User: An arginine on a helix, beside a short strand, marks this site on cytokinin riboside 5'-monophosphate phosphoribohydrolase from Actinomycetota. The binder is a nanobody, numbered sequentially along its chain.

Target: MCVFLSSSEQIDRRYFELAEQLGTQMCERGINLVSGGGGISTMGALARAVRSGGGHTTGVIPRRLMALEVGDVDADELLVTSDMRDSKALMDRRSDAFLALPGGLGTLEELVEVWVGRTLGMHKKPVVILDPWNDFAALRDLVEGLKRSGLVRDEAAADATWCATIDEALDVIESGWRSGEGRILPESGDVEHPDEWLEAD

Starting nanobody: QVQLQESGGGLVQPGGSLRLSCAASGDISNFLFTGWYRQSPGKQRELVATIDDNGEINHVYSVKGRFTISRENAKNAWYLQMNSLKPEDTGVYYCHAVGLYQSQSWGQGTQVTVSS

In silico complex, binder last:
């Protein structure tokens, strides 16, 4: 599962606690982490929590951010890419679901990209927004307004699921997987066109 | 996978010098970043210095002016020259490398002890 979240250090402790609790509950459910490969802030706190529970962590970080000494070198796998676009493509290729926590412009960019990708049929992976404190309320209101104007289809808006709790978010993701969403590798007779998703070069 | 091996650690008095070497089992010319990390007792592993494939160097402020990193692609090795050593520099030193679109590699570590 790929998680998008803040790289900012000067934020309320509640965001660090949310990331830590998410990492613990992911491990309880046997869910591994794919992230932007940062070793600081809530991204670092999440990765450490997953590893402390015995979960596997994959970080995907562009060269420029690695040069800023923010890379999670304690990750089980750390992949350095040439730029941000390659990092996002590789995170998608390595992931069977997407979960956004409260974050900044980078989190919003990553969220909207995978949300649009689902609406366009580029992938069939769960897209979930975990927003316990309504930090993204303005985004939700904006999307509702764009629906009323006809700029966003109802089905497209519904391709991301809004959750208030970790249990709700992980339940939605696991429910999606049980319905056949999120497949990365083909299993005999189980998947529709999985090779097209894995062979995107 | 390329294997990394550190050498040159040991016991030294404050103000002394050590030279660490990292030997790779294969060609390092494709490594984007090569470097050194250290872990002091009871602390997380921290960056000491890196040198990239263009020769650009980055290092933690506490070692600036005392430590010098260098890289020799022809010898599949990189080095850390440590001068003016302090007790705070005590720890296990690890060599580290990462290539573009490839998993990172770690050495097994070499002990550096700075004590009177």
């Amino acid at each position: 599962m790929c998680v998008f979240l803040s790289s900012s250090e000067q934020i309320d402790r509640r965001y660090f606690e949310l990331a830590e609790q998410l990492g613990t509950q992911m491990c309880e459910r046997g869910i591994n982490l794919v992230s932007g490969g940062g070793g600081i802030s809530t991204m670092g706190a999440l990765a450490r929590a997953v590893r402390s529970g015995g979960g596997h962590t994959t970080g995907v970080i562009p060269r420029r951010l690695m040069a800023l000494e923010v890379g999670d070198v304690d990750a089980d796998e750390l992949l350095v890419t040439s730029d941000m676009r390659d990092s996002k493509a590789l995170m998608d290729r390595r992931s069977d679901a997407f979960l956004a926590l409260p974050g900044g412009l980078g989190t919003l960019e990553e969220l909207v990209e995978v949300w649009v990708g689902r609406t366009l049929g580029m992938h069939k992976k769960p897209v979930v927004i975990l927003d316990p404190w309504n930090d993204f309320a303005a985004l939700r209101d904006l999307v509702e307004g764009l629906k009323r104007s006809g700029l966003v289809r109802d089905e497209a808006a519904a391709d991301a699921t809004w959750c208030a709790t970790i249990d709700e978010a992980l339940d939605v993701i696991e429910s999606g997987w049980r319905s056949g969403e999120g497949r990365i590798l083909p299993e005999s007779g189980d998947v529709e066109h999985p090779d097209e998703w894995l062979e995107a070069d | 996978q390329v294997q990394l091996q550190e050498s040159g650690g040991g016991l030294v008095q404050p103000g002394g010098s050590l030279r660490l070497s990292c030997a790779a089992s294969g060609d390092i010319s494709n490594f984007l970043f090569t470097g050194w990390y250290r872990q002091s007792p009871g602390k997380q592993r921290e960056l000491v210095a890196t040198i990239d494939d263009n020769g650009e160097i980055n290092h933690v402020y506490s070692v600036k002016g005392r430590f010098t990193i260098s890289r020799e692609n022809a010898k599949n090795a990189w080095y850390l020259q440590m001068n003016s050593l302090k007790p705070e520099d005590t720890g296990v030193y690890y060599c580290h490398a990462v290539g573009l679109y490839q998993s990172q590699s770690w050495g097994q570590g070499t002990q550096v002890t700075v004590s009177s």

Expert: Every structure and outcome here is computed, and none is measured. That arginine is target R63, and the strand spans L78 to T81. Substitutions are always in the binder, and the residues they touch are the target's. The parent is the best design so far.

User: Binder F33 rests against target M66 and A67, and Q102 grazes the strand. Y101 hydrogen-bonds to S82, D86 and the V80 backbone. Is the F33W, Y101F, Q102H variant predicted to outperform the parent?

Expert: No, it underperforms badly, with no reliable pose. Losing the tyrosine hydroxyl may matter, but the substitutions cannot be separated.

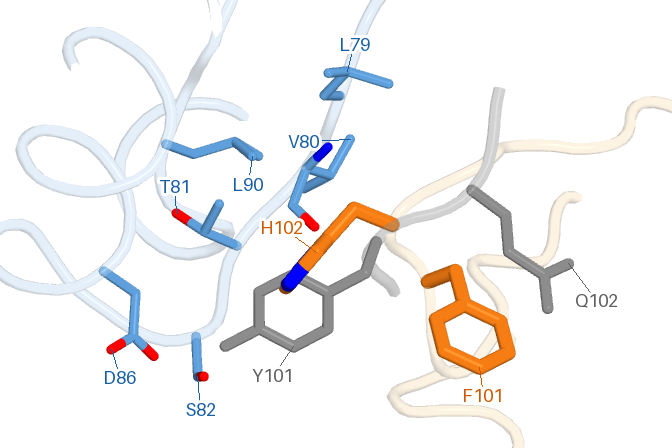
Q102H and Y101F near target L79, S82 and D86, with old side chains gray, new ones orange and target residues blue. Throughout, dashed lines are the polar contacts of just the one model drawn; the description keeps to bonds found in a majority of the models.

User: L32 in CDR1 touches R63 and V80, and V98 in CDR3 touches V80. True or false: L32F with V98I would bind better in the model.

Expert: False, the two would tie. F32 adds M66 and I98 adds L78, but binder L47 and N58 lose E69, perhaps offsetting the gain.

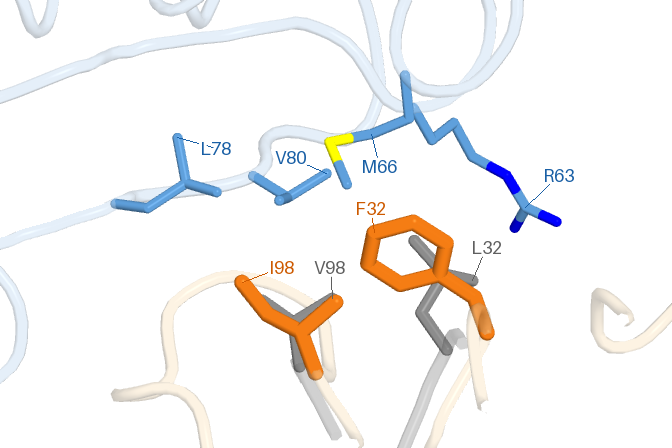
L32F and V98I with target R63, M66, L78 and V80.

User: S103 in CDR3 only brushes D76 through L79. Would S103N be expected to mature affinity?

Expert: Yes, predicted affinity rises, and this becomes the parent. N103 lies against E77 and hydrogen-bonds to the L78 backbone, though those contacts need not be the cause.

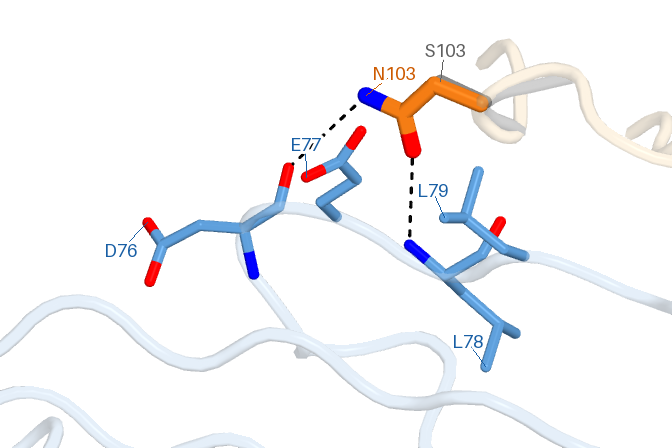
S103N beside target D76 through L79.

User: D53 in CDR2 forms a salt bridge with R63. Does D53W outperform the parent in predicted binding?

Expert: No, it falls far behind, with no dependable pose. Tryptophan removes the charge pairing and adds bulk, and either could hurt.

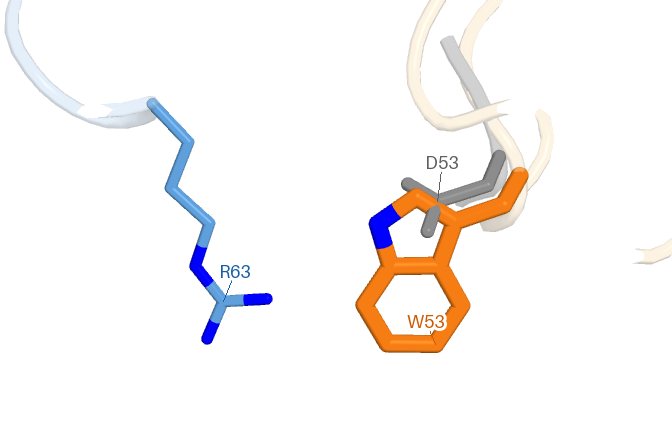
D53W beside target R63.

User: D53 pairs with R63, while N103 meets E77 and L78. True or false: D53E with N103K is predicted to beat the parent.

Expert: False, they tie. E53 keeps the salt bridge, suggesting that either acid serves. K103 still touches E77 but loses the bond to L78.

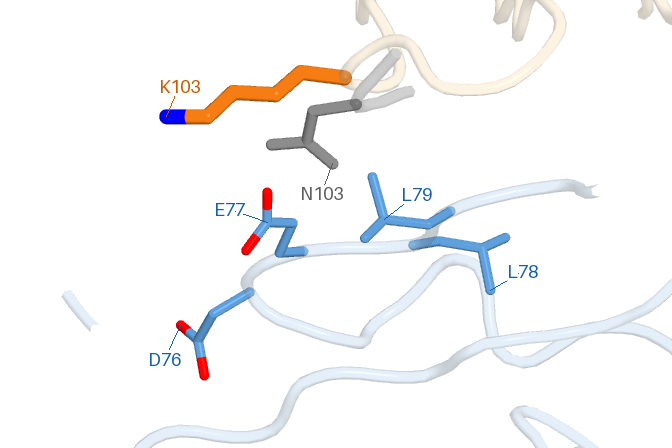
N103K beside target D76 through L79.

User: L100 in CDR3 lies against T81 and S82. Would L100A, with D53S at the R63 salt bridge, mature predicted affinity?

Expert: No, it erodes sharply, and no convincing pose emerges. A charge and a hydrophobic contact surface go together, so either loss could be responsible.

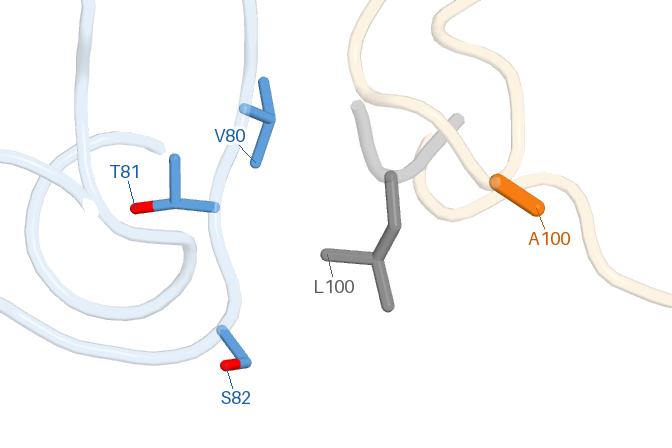
L100A laid onto the parent's pose, with target V80, T81 and S82.

User: Back to N103, with its E77 and L78 contacts. Is N103Q expected to outperform the parent?

Expert: No, they perform alike. Q103 holds no lasting contact, so the asparagine's hydrogen bond appears dispensable.

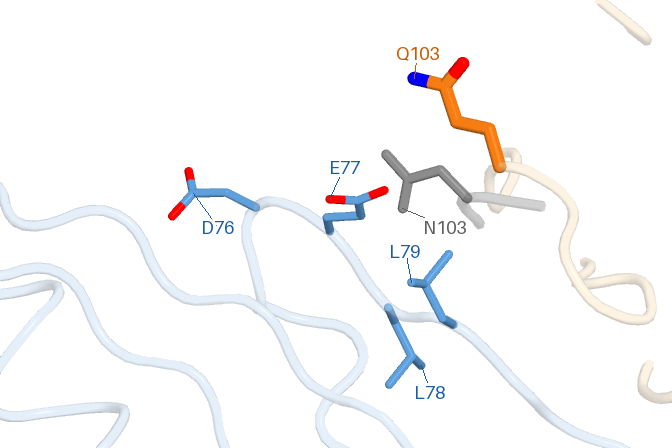
N103Q beside target D76 through L79.

User: L32 and F33 cover R63, V80, M66 and A67, while Y101 bonds to S82 and D86. True or false: L32F, F33I and Y101F together would improve modelled binding.

Expert: False, the variant would fall far short, lacking a credible pose. The missing hydroxyl is again a suspect, but so is the change at 33.

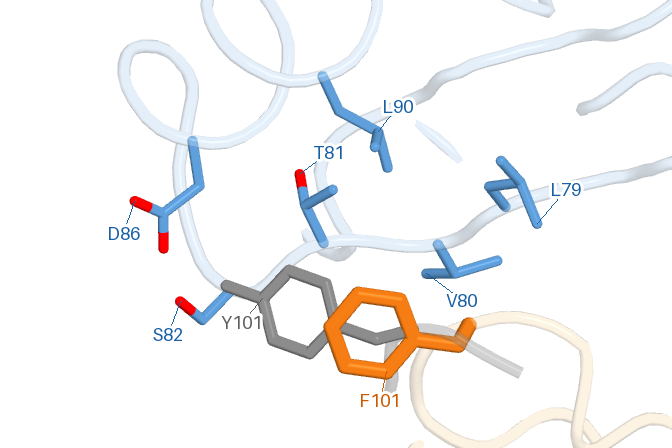
Y101F with target V80, T81, S82 and D86.

User: L32 touches R63 and V80. Would L32Y alone count as affinity-maturing in the predictions?

Expert: No, it erodes predicted affinity. Y32 keeps both partners, while binder F33 loses A67. That contact also disappears in variants that tie, so the drop is not well explained.

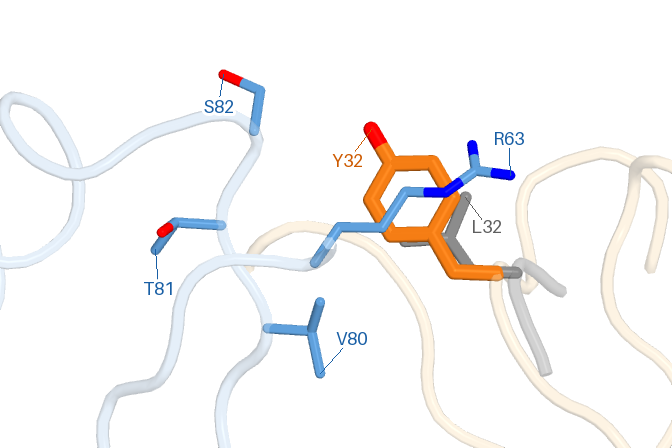
L32Y with target R63, V80, T81 and S82.

User: L32 meets R63 and V80, F33 meets M66 and A67, and N54 skims R63. Is the L32P, F33Y, N54R variant predicted to outperform the parent?

Expert: No, they come out level. P32 keeps only R63, and Y33 bonds to its backbone while retaining M66. R54 puts like charge near R63, and binder R45 loses its salt bridge to D74. Gains and losses may cancel.

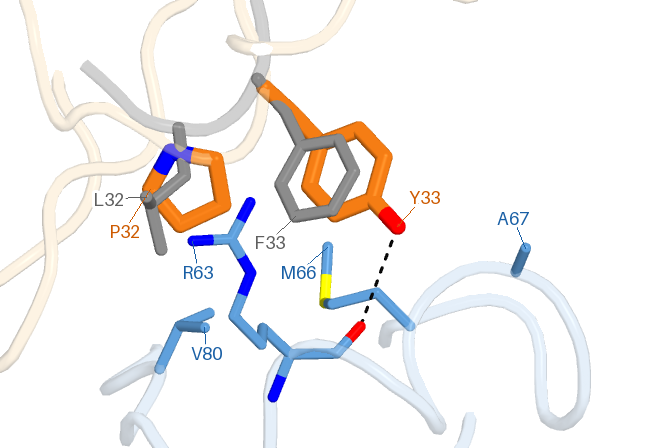
F33Y and L32P with target R63, M66, A67 and V80.

User: L32 sits on R63 and V80, and L100 on T81 and S82. True or false: L32Y with L100V would bind better in the model.

Expert: False, it would do far worse. Y32 spreads onto T81 and S82, V100 only skims V80, and binder Y101 loses a hydrogen bond to S82. L32Y alone costs less, so the shorter valine probably adds to the damage.

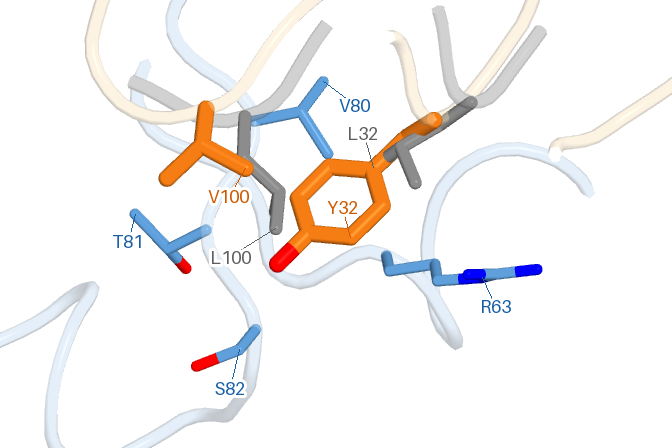
L32Y and L100V with target R63, V80, T81 and S82.

User: F33 contacts M66 and A67, V98 contacts V80, and Y101 holds V80 through S82 and D86. Would F33Y, V98P and Y101R mature predicted affinity?

Expert: No, it drops steeply, with no trustworthy pose. Proline could distort CDR3, and arginine replaces a closely fitted aromatic ring, but neither is isolated.

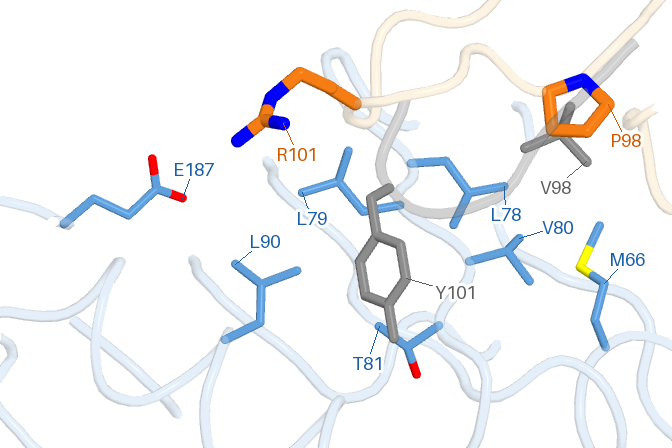
Y101R and V98P laid onto the parent's pose, near target L78 through T81.

User: Q104 in CDR3 touches V73 and L78 and bonds to the backbones of V73, A75 and L78. L32 contacts R63 and V80, and Q102 grazes the strand. Is the L32I, Q102E, Q104S variant expected to outperform the parent?

Expert: No, it underperforms. I32 and E102 keep much the same contacts, but S104 merely brushes L78. Serine is probably too short to reach the V73 loop.

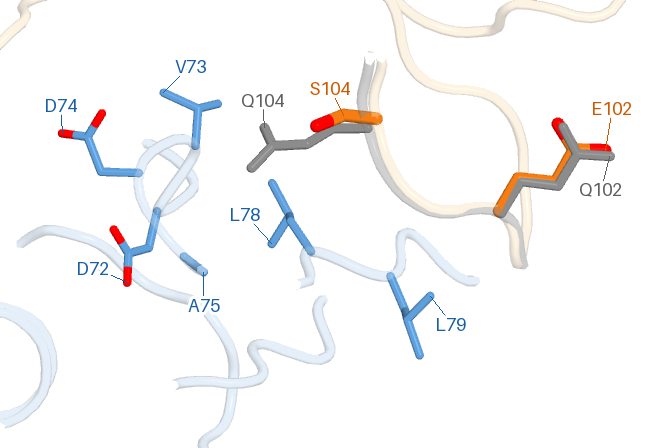
Q104S and Q102E with target V73, A75, L78 and L79.

User: H96 hardly reaches V73, while Y101 bonds to V80, S82 and D86. True or false: H96R with Y101W is predicted to beat the parent.

Expert: False, it trails by a wide margin and has no reliable pose. Tryptophan cannot reproduce the hydroxyl's geometry, though R96 may also interfere.

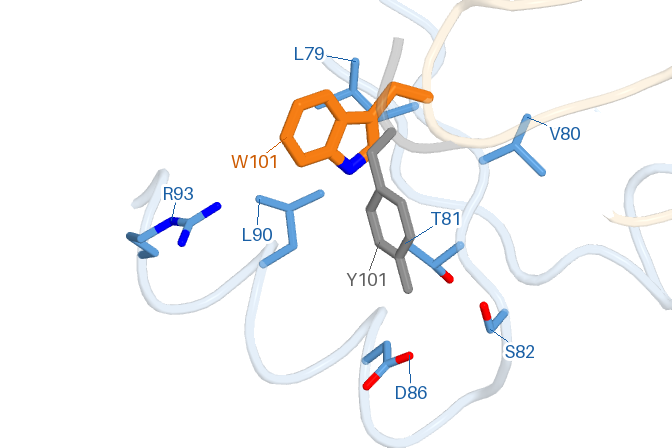
Y101W with target V80, T81, S82 and D86.

User: L32 touches R63 and V80, V98 touches V80, and Q102 skims L78 and L79. Would L32V, V98I and Q102E be affinity-maturing in the model?

Expert: Yes, predicted affinity improves, and all are carried into the new parent. V32 keeps V80, I98 adds L78, E102 stays peripheral, and binder D52 gains a salt bridge to R63. Better hydrophobic fit may help, but no single substitution can take the credit.

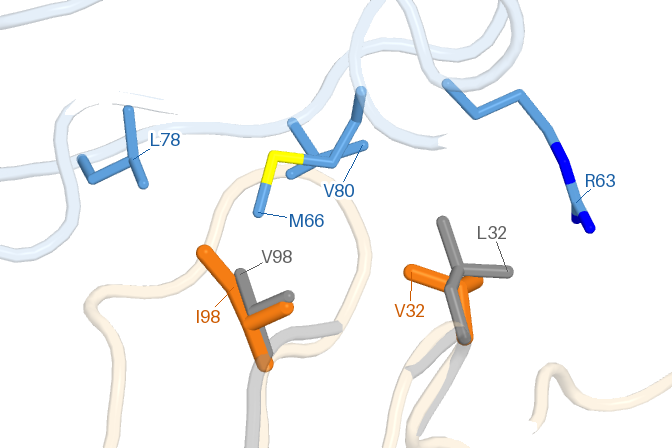
V98I and L32V with target R63, M66, L78 and V80.

User: E102 grazes the strand, and N103 now bonds to the D76 and L78 backbones and touches E77. Does E102Q with N103P outperform the parent in predicted binding?

Expert: Yes, it outperforms and becomes the parent. Q102 remains marginal, P103 makes no steady contact, and binder Q104 loses its bond to A75. The contacts do not explain the gain, though proline might stiffen CDR3 in a useful shape.

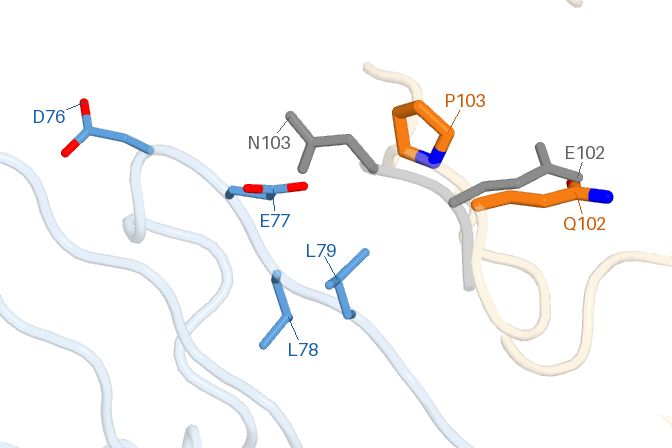
N103P and E102Q beside target D76 through L79.

User: L100 covers V80 through S82, Q102 brushes the strand, and Q104 holds V73. True or false: L100E, Q102E and Q104N would improve modelled binding.

Expert: False, the variant would be much weaker. N104 bonds to the V73 and L78 backbones and E102 changes little, but E100 scarcely meets its patch. Trading a hydrophobic side chain for a charge there is a plausible cause.

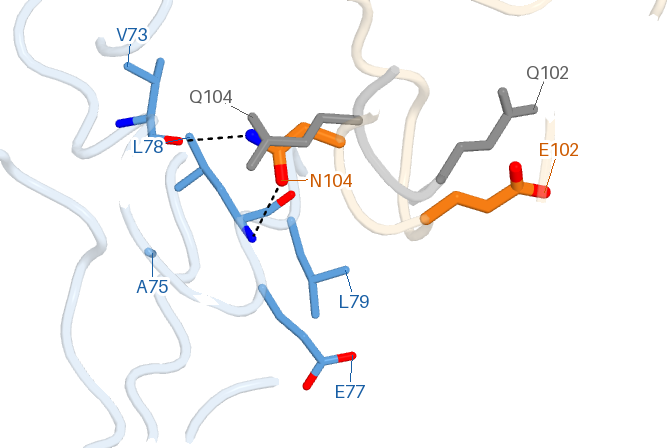
Q104N and Q102E with target V73, A75, L78 and L79.

User: D53 now shares R63 with binder D52. Would D53W mature predicted affinity in this parent?

Expert: No, it erodes it, though less severely than before. W53 only grazes R63, and D52 loses its salt bridge too, again suggesting that an acid suits this spot.

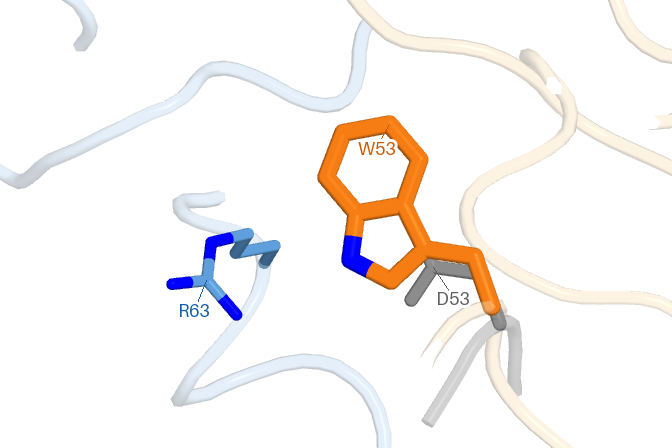
D53W beside target R63.

User: Which design is best overall, and what does this target want?

Expert: The best carries L32V, V98I and S103P. It is predicted to bind far better than the start, with moderate confidence in the interface.

Final nanobody: QVQLQESGGGLVQPGGSLRLSCAASGDISNFVFTGWYRQSPGKQRELVATIDDNGEINHVYSVKGRFTISRENAKNAWYLQMNSLKPEDTGVYYCHAIGLYQPQSWGQGTQVTVSS

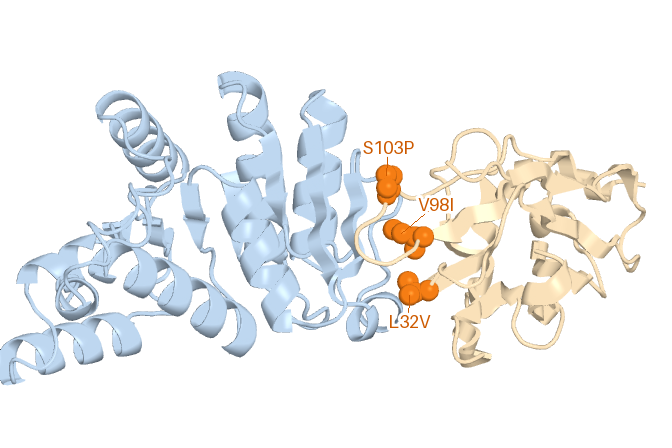
The whole final complex, with the target pale blue, the binder pale orange and side chains that differ from the start as orange spheres.

The predictions favor an acid at binder 53, supported by D52, facing target R63. Along the target's strand they favor aliphatic side chains: I98 against L78 and V80, and L100 across V80 through S82. Binder Y101 pairs with the V80 backbone and bonds to S82 and D86. Every variant replacing Y101 or L100 fares far worse, although each carries other substitutions.

Binder Q104, Y37 and W106 gather around target V73, while binder R45 pairs with D74. Near target R63 and M66, the predictions favor a compact valine at binder 32 and an aromatic ring at 33. Binder positions 102 and 103 need little direct contact, and proline suits 103. They argue against tryptophan at 53, tyrosine at 32 and, less certainly, serine at 104 or a smaller or charged side chain at 100.